# Substitutions in an antibody Fv against a Paenibacillus integrase-domain protein

The site posed a problem of mixed chemistry: lysines and acidic side chains shared its helices with a few hydrophobic residues, and its loops carried more lysines. Covering such a surface means compensating charged groups for the water they lose. The target was a phage integrase central domain-containing protein from Paenibacillus, possibly one domain of it, and the binder was an antibody Fv. All structures were modeled, so every effect on binding is a prediction, not a measurement.

Target sequence: MASYTKIKANNKQGYKWICTLEGPPDPLTGKRKQIPRRGDTQKEAFARAQAVYDQLSRGINAKKNKSLLFEDVAEEWFRVYSKGKVKKRSIITRGVEIKNLNKHFAKRKISTITHRNFQECLYQLFEQGYSFNTISGFKTTANMIFKYAIKNKYILDNPTTDSIIPVKMLTVAEIENKDQLVEEKYLENPTDILYIRSTFLQECNNL

Starting Fv: VH: QVQLQQSGAELVKPGASVKLSCKASGYIFTFRYMYWVKQRPGQGLEWIGEIYAGSGDTNFNEKFKSKATLTVDKSSSTAYMQLSSLTSEDSAVYYCTRGYSKGYWGQGTLVTVSA VL: DIQMTQSPASLSVSVGETVTITCRASENIDGSLAWYQQKQGKSPQLLVYAADSLADGVPSRFSGSGSGTQYSLKINSLQSEDFGSYYCQHYGSTPGTFGGGTKLEIK

Predicted starting complex, target first:
Amino acid sequence: MASYTKIKANNKQGYKWICTLEGPPDPLTGKRKQIPRRGDTQKEAFARAQAVYDQLSRGINAKKNKSLLFEDVAEEWFRVYSKGKVKKRSIITRGVEIKNLNKHFAKRKISTITHRNFQECLYQLFEQGYSFNTISGFKTTANMIFKYAIKNKYILDNPTTDSIIPVKMLTVAEIENKDQLVEEKYLENPTDILYIRSTFLQECNNL
Amino acid sequence: QVQLQQSGAELVKPGASVKLSCKASGYIFTFRYMYWVKQRPGQGLEWIGEIYAGSGDTNFNEKFKSKATLTVDKSSSTAYMQLSSLTSEDSAVYYCTRGYSKGYWGQGTLVTVSA
Amino acid sequence: DIQMTQSPASLSVSVGETVTITCRASENIDGSLAWYQQKQGKSPQLLVYAADSLADGVPSRFSGSGSGTQYSLKINSLQSEDFGSYYCQHYGSTPGTFGGGTKLEIK
């Protein structure tokens, strides 16, 4: 809501406009600060007041964004992703990867997750026996979530950027017998995939 | 609308076990932790433990490690807490909650342990 | 385990007064702190999370502040519906322990 008043001024027309906007509510107190700004026209006064309003809103959003948990942003992203033109199999895959990301990061404020934290997570998955392809999928979904967070101005930097996926160093014998390598550890087994598909479809319908 | 619907009141004998349920709706159950809280009449809140619905992994307050068992059923979006070897000290209201930044709580389940 | 020391244990105050409740954590919890209100016979309800962020639908007369190990909940201009019990909880580590509570009563 904008209000306008005229004041006497030492200019050609003898007056200026004051546009007063009620600012965004402070998230701690709920109080709204009045934003009076002057201009030679109502449009100019409004533009100046709106610029201050926008600046205050960015500061309030940055404060709120410091409190967002990874799990909150991950679910927010997943809802957006699931409504897009993506195949149901991809939705299931991202859901599985989010469940594993949340084991590591769910309770973390998303703004506190560093490159080092994410890199250590990738090494933990490697040490637990997960394959390169599985860890690569985990990183891909994390990257999508953090890019979403940057786009929405929840964070400034993407902690997944330039992270290294560890690889198993094969012996000469293992390289020469590569067709005999045993099966890889998966995030979910095939039975769990069918269950996850049913659960996600139900939850997606509720979205 | 996030909802946590808990099972009804229990009247049980000392030494028995009871299994409490908490059915979740309105959010992606497997993306979230669920934790359980005890409140004796006229007393404060005690954190019992948590379970990650996506994996079934649990963490407990040491006081409750031998008392409580936490499980989930992903297909019904339901969390369970089993309390074993009940005594009068276990008479309380038990809450499930999603906690933290959103803070949704179930309505509570009264457990009364009486001979 | 991180211990939460909440004070005072009870307050007797009049409508319109301003109240401050404090919680001290035995270790740094880096703002991972929630405040709950519990009215008699009801489930706890979230007031504040992340030390200073109001939950949806909570009146602006409630505010949280603090960092490190020291945290406060402030209630300006108390209303009749604000009487009840208040609890802090940290979630900086597991277990996420509660403070002992503060009973807020009409003088």

Binder residues are marked HC (heavy chain) or LC (light chain), and unmarked residues belong to the target. Numbering is sequential along each chain. Each candidate was made from, and compared with, the parent sequence, meaning the best design up to that point.

## HC E50→M, LC Y49→I and LC S53→T

HC E50 formed a salt bridge with K107, while LC Y49 rested against S67 and LC S53 hydrogen-bonded to it. The candidate was expected to bind much more weakly than the parent sequence. It could not be placed reliably on the target. Losing the charge pair was a plausible cause, though the changes around S67 may also have mattered.

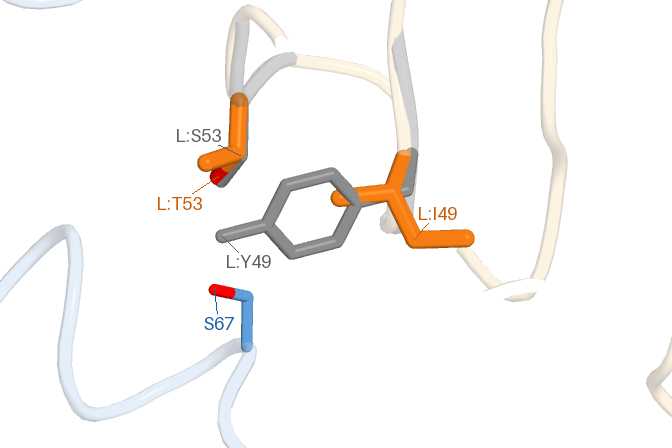
LC S53→T and LC Y49→I near S67, overlaid on the parent's pose, with old side chains gray, new ones orange and target residues blue. These views use one predicted model apiece and draw its polar contacts as dashes; the text follows the consensus of the predictions, so the two can differ.

## HC I28→N and LC G31→W

HC I28, in CDR-H1, lay against E75 and F78 and had a backbone hydrogen bond to E75. LC G31, in CDR-L1, only grazed K109. These substitutions yielded a far looser predicted binder, with no dependable binding geometry. Asparagine may have been too polar beside F78, or tryptophan too bulky for a glycine's place.

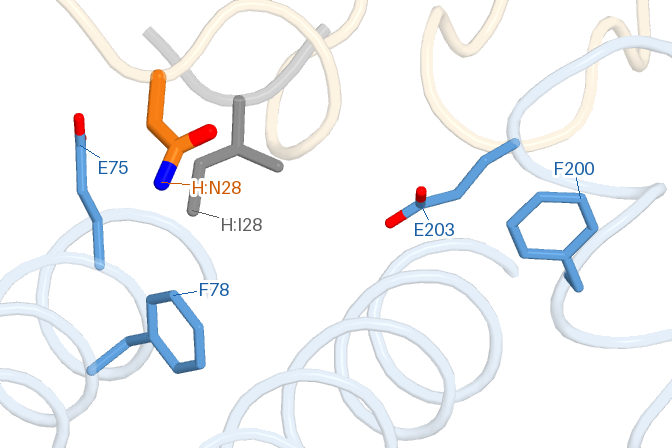
HC I28→N with E75, F78, F200 and E203.

## HC I28→T, HC Y52→N and LC G31→D

Alongside the same two positions, this candidate altered HC Y52 in CDR-H2, which contacted K99, N102 and K103 and hydrogen-bonded to the K99 backbone. Modeled binding deteriorated sharply, and the Fv's position became uncertain. Both heavy-chain replacements were smaller and more polar, so lost packing was a likely contributor.

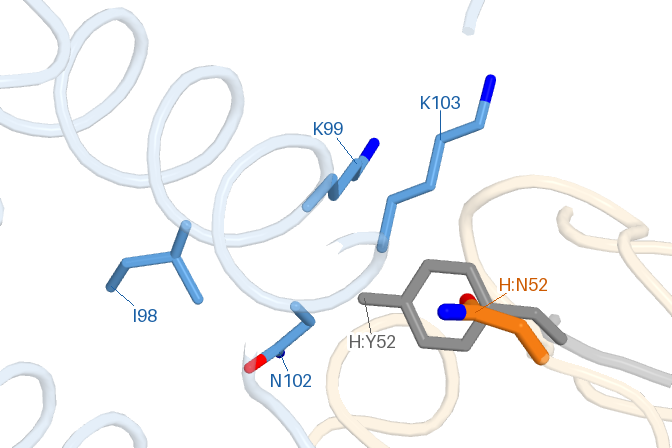
HC Y52→N with I98, K99, N102 and K103.

## HC S55→D and LC G31→D

HC S55, in CDR-H2, had only marginal contact with K103, as LC G31 did with K109. The model estimated that the pair boosted binding, and the candidate became the parent sequence. HC D55 lay against K103 in a salt bridge, LC D31 found no steady partner, and LC S53 lost its hydrogen bond to S67. The new charge pair was the likeliest explanation, although neither substitution was tested alone.

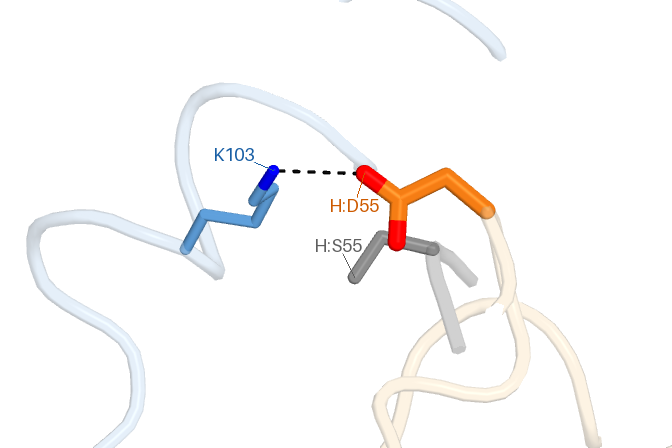
HC S55→D with K103.

## HC Y52→I and LC L54→F

HC Y52 still spanned K99, N102 and K103, and LC L54, in CDR-L2, brushed L28. With these substitutions, engagement was predicted to be impaired. LC F54 packed against L28, but HC I52 touched only K103, and CDR-H1 lost contacts with K99, F200 and E203. Isoleucine lacks tyrosine's reach and hydroxyl, a loss the added light-chain contact apparently did not offset.

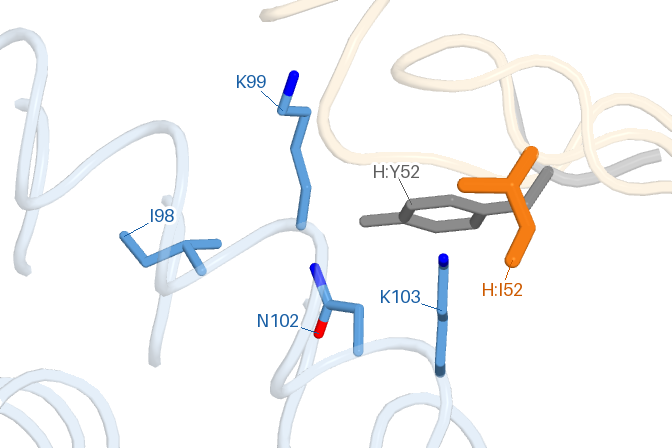
HC Y52→I with I98, K99, N102 and K103.

## HC Y100→F, LC P95→T and LC G96→Y

None of these CDR-H3 and CDR-L3 residues touched the target consistently in the parent sequence. The candidate was expected to bind more tightly, and all three substitutions were carried forward.

LC Y96 hydrogen-bonded to K107, while the other two still lacked steady contacts. The Fv shifted, gaining salt bridges from HC K102 to D72 and from LC D30 to K109. It lost some CDR-H1 packing and the hydrogen bond between HC S101 and D72. The benefit may have come from tyrosine reaching a lysine that glycine could not, from the shift, or both.

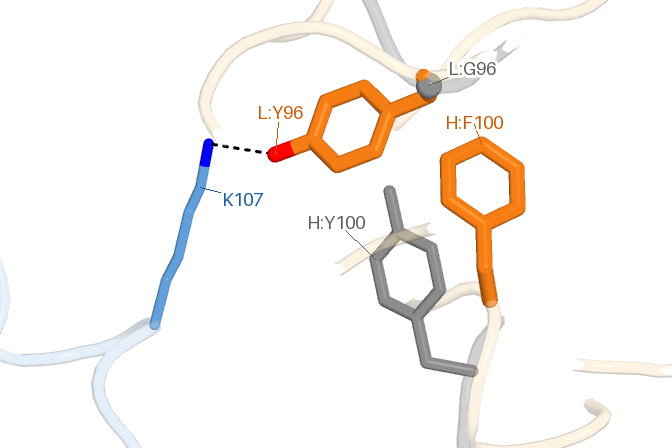
LC G96→Y and HC Y100→F with K107, the earlier binder overlaid on the new pose.

## HC Y33→E, LC S32→R and LC D52→N

HC Y33 lay against K107, LC S32 grazed K109, and LC D52 formed a salt bridge with K66. The substitutions gave a much looser predicted binder, with no trustworthy placement. Each was chemically suspect: glutamate removed an aromatic surface, arginine brought positive charge toward K109, and asparagine left K66 without that acidic partner.

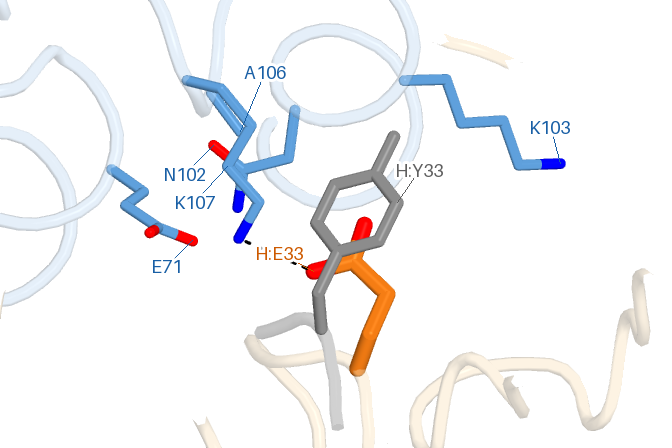
HC Y33→E with E71, N102, K103, A106 and K107.

## HC F31→S and HC K102→R

HC F31, in CDR-H1, nestled among E75, F78, G95, I98 and K99, with a backbone hydrogen bond to N102. HC K102, in CDR-H3, paired with D72. Computed binding deteriorated greatly, and no reliable complex emerged. Because arginine kept the positive charge, removing the ring from its largely nonpolar surroundings seemed the likelier cause.

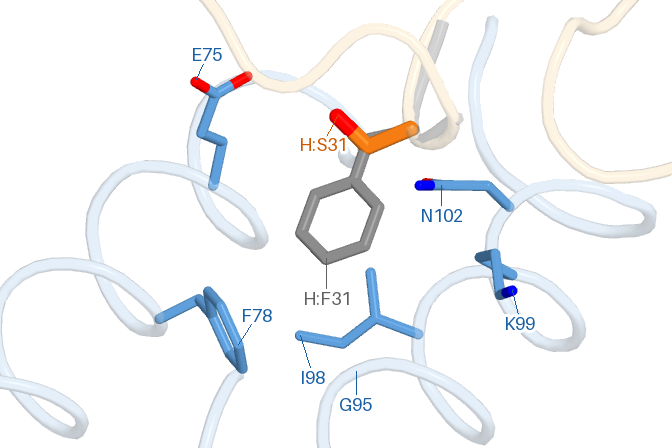
HC F31→S overlaid on the parent's pose, with E75, F78, G95, I98, K99 and N102.

## HC I28→D and HC K102→R

HC I28 rested on E75 and F78, and HC K102 bridged to D72. The model estimated that this pair severely diminished binding, and it could not settle on a pose. Aspartate probably sacrificed hydrophobic packing while repelling E75. HC K102→R was never tried alone, so its share remained unknown.

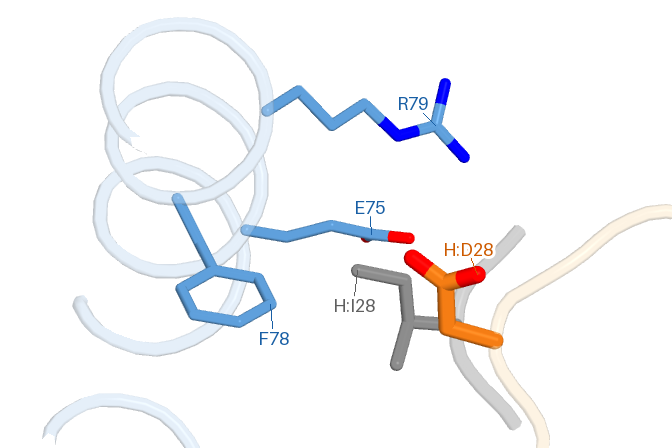
HC I28→D with E75, F78 and R79.

## HC T30→D, LC S32→D and LC Y49→Q

HC T30 and LC S32, each in its chain's first CDR, scarcely reached K99 and K109, respectively. The framework residue LC Y49 lay against S67. With these substitutions, engagement was predicted to be enhanced, and the candidate became the parent sequence.

HC D30 formed a salt bridge with K99 and also touched F200. LC D32 took over the K109 salt bridge from LC D30, LC Q49 hydrogen-bonded to S67, and HC I28 regained contact with E203. Turning glancing contacts with lysines into charge pairs probably helped.

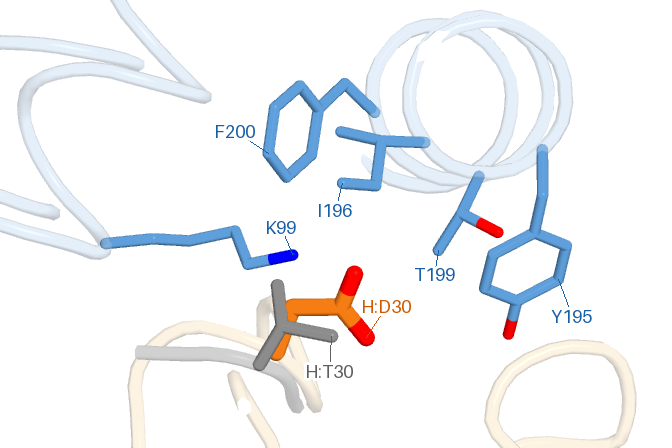
HC T30→D with K99, Y195, T199 and F200, the earlier binder overlaid on the new pose.

## HC G26→Y, HC D30→S and HC F31→R

HC G26 skimmed R79 and E203, HC D30 paired with K99, and HC F31 filled the space among F78, I98 and F200. This candidate was expected to bind far more weakly.

The Fv shifted, and HC I28 lost its hold on E75. HC Y26 merely brushed N206 and L207, HC S30 hydrogen-bonded to E203, and HC R31 kept several of the ring's contacts but lost E75 and F200. A missing salt bridge and a positive charge beside K99 were plausible costs.

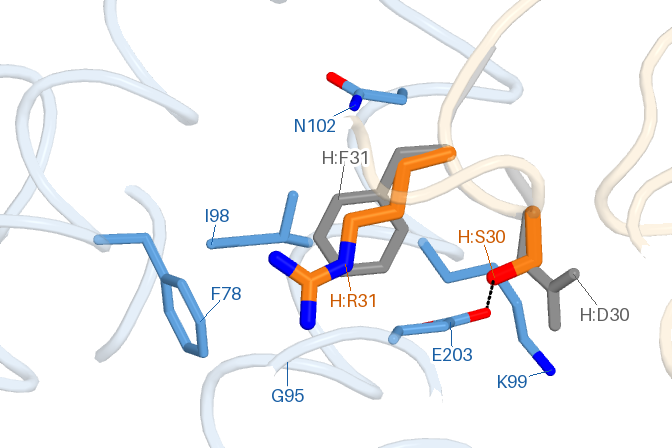
HC F31→R and HC D30→S with F78, I98, K99 and E203, the earlier binder overlaid on the new pose.

## HC D30→T, HC D55→S and LC D32→S

These aspartates, paired respectively with K99, K103 and K109, were returned to their starting residues. The reversions yielded a looser predicted binder. All three salt bridges disappeared, leaving HC T30 against K99 and the serines in faint contact with their lysines. This supported the aspartates' value as a group without ranking them.

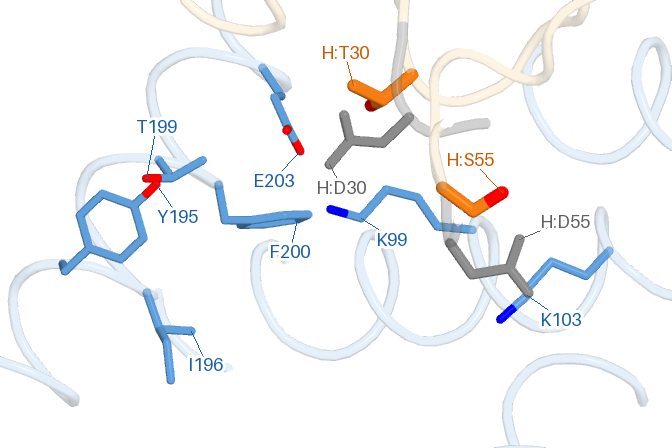
HC D30→T and HC D55→S with K99, K103 and F200.

## HC E50→N, HC Y52→L and LC D32→S

HC E50 paired with K107 and LC D32 with K109, while HC Y52 hydrogen-bonded to the K99 backbone and touched N102 and K103. Modeled binding fell far below that of the parent sequence.

HC N50 and LC S32 had no steady partners, and HC L52 lay against K99 and K103 without the hydrogen bond. The Fv moved, gaining some packing elsewhere but separating HC D30 from K99 and HC Y33 from K107. Losing several lysine pairings together probably outweighed the gains.

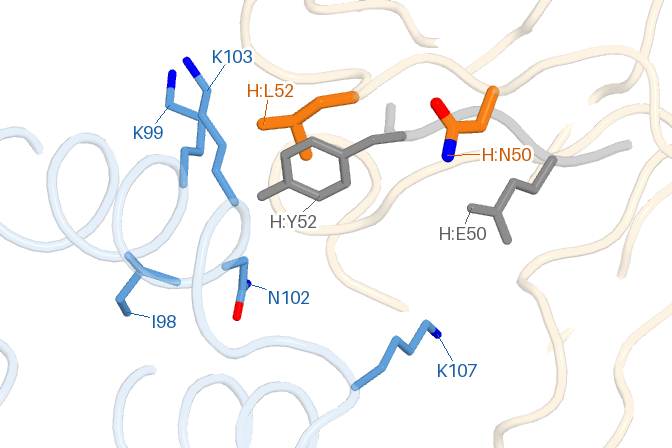
HC Y52→L and HC E50→N with K99, N102, K103 and K107.

## HC F31→M, HC Y52→T and LC D32→W

HC F31 occupied the patch around F78 and I98, HC Y52 lay along N102 and K103, and LC D32 bridged to K109. With these replacements, engagement was predicted to be severely impaired. No credible pose showed why, but removing two contacting rings and a charge pair was a likely reason.

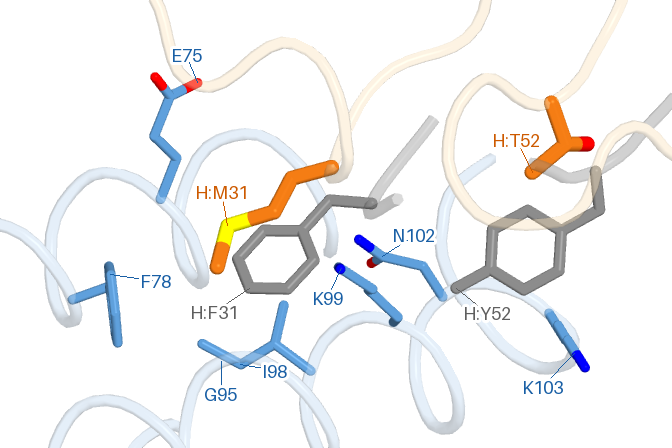
HC F31→M and HC Y52→T with F78, I98, K99, N102 and K103.

## HC Y52→E and HC G54→D

HC Y52 hydrogen-bonded to the backbone of K99, a residue that nearby HC G54 only grazed. The model estimated that the pair diminished binding. Both new carboxylates formed salt bridges with K103, and HC D54 touched K99, but the tyrosine's contacts vanished and HC D55 no longer packed against K103. Crowding acids around an already paired lysine apparently could not replace the ring and its hydrogen bond.

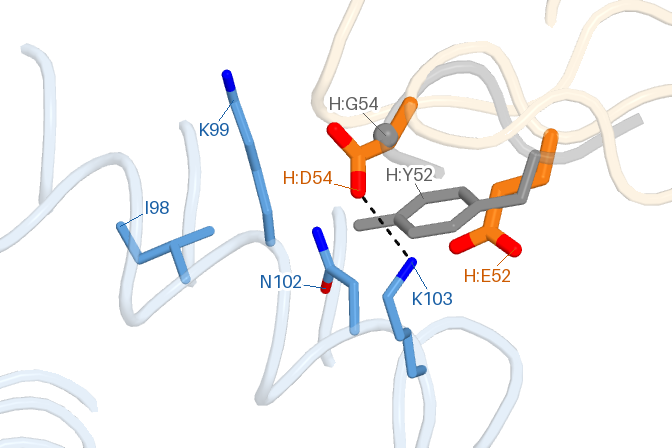
HC Y52→E and HC G54→D with I98, K99, N102 and K103.

## HC F31→L, HC Y52→I and HC G54→L

HC F31 sat among F78, I98 and their neighbors, HC Y52 covered N102 and K103, and HC G54 brushed K99. The candidate was expected to bind much more weakly. HC L31 retained only F78, I98 and F200, HC I52 hardly reached K99, and HC L54 lay against that lysine. HC K102 also lost a salt bridge with E71. Branched aliphatic side chains seemed poor substitutes for the broad, flat rings.

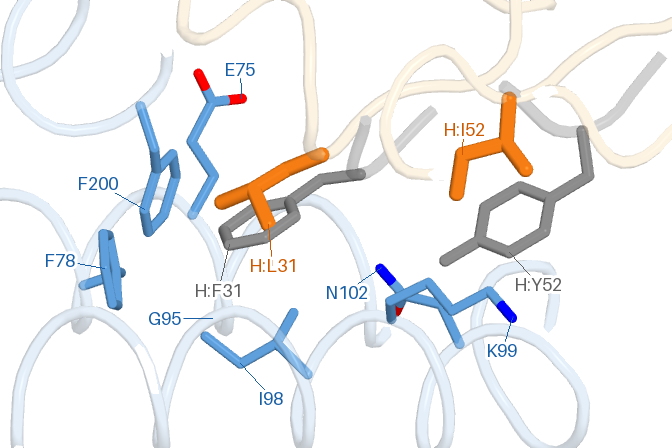
HC F31→L and HC Y52→I with F78, I98, K99, N102 and F200.

## The resulting Fv

The best design was the candidate that added HC T30→D, LC S32→D and LC Y49→Q. It also inherited HC S55→D, HC Y100→F, LC G31→D, LC P95→T and LC G96→Y. Its predicted binding was far better than that of the starting Fv, and its interface was modeled with confidence.

Final Fv: VH: QVQLQQSGAELVKPGASVKLSCKASGYIFDFRYMYWVKQRPGQGLEWIGEIYAGDGDTNFNEKFKSKATLTVDKSSSTAYMQLSSLTSEDSAVYYCTRGFSKGYWGQGTLVTVSA VL: DIQMTQSPASLSVSVGETVTITCRASENIDDDLAWYQQKQGKSPQLLVQAADSLADGVPSRFSGSGSGTQYSLKINSLQSEDFGSYYCQHYGSTTYTFGGGTKLEIK

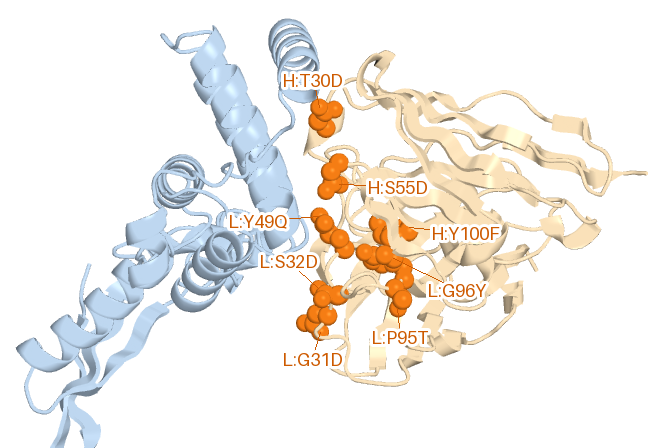
The whole final complex, with the target pale blue, the binder pale orange and side chains that differ from the start as orange spheres.

## What the predictions favored

The predictions favored a heavy-chain core of hydrophobic HC I28 against F78, aromatic HC F31 among F78, I98 and F200, and HC Y52 offering both a ring and a hydrogen bond to the K99 backbone. Every candidate that changed one of these fared worse, though always with other substitutions present.

Around that core, they favored matched charges. HC D30 faced K99, HC D55 faced K103, HC E50 faced K107, LC D32 faced K109, and LC D31 and LC D52 shared K66. HC Y33 and LC Y96 added packing and a hydrogen bond at K107. The acidic stretch of E71, D72 and E75 was met by basic HC R32, with HC K102 joining it at the first two.

On this evidence, the promising move was to put aspartate where a small polar residue only just reached a lysine. The moves to avoid were removing established salt bridges, bringing arginine toward the target's lysines, and trading well-packed side chains for smaller or charged ones, even acids that could form new salt bridges.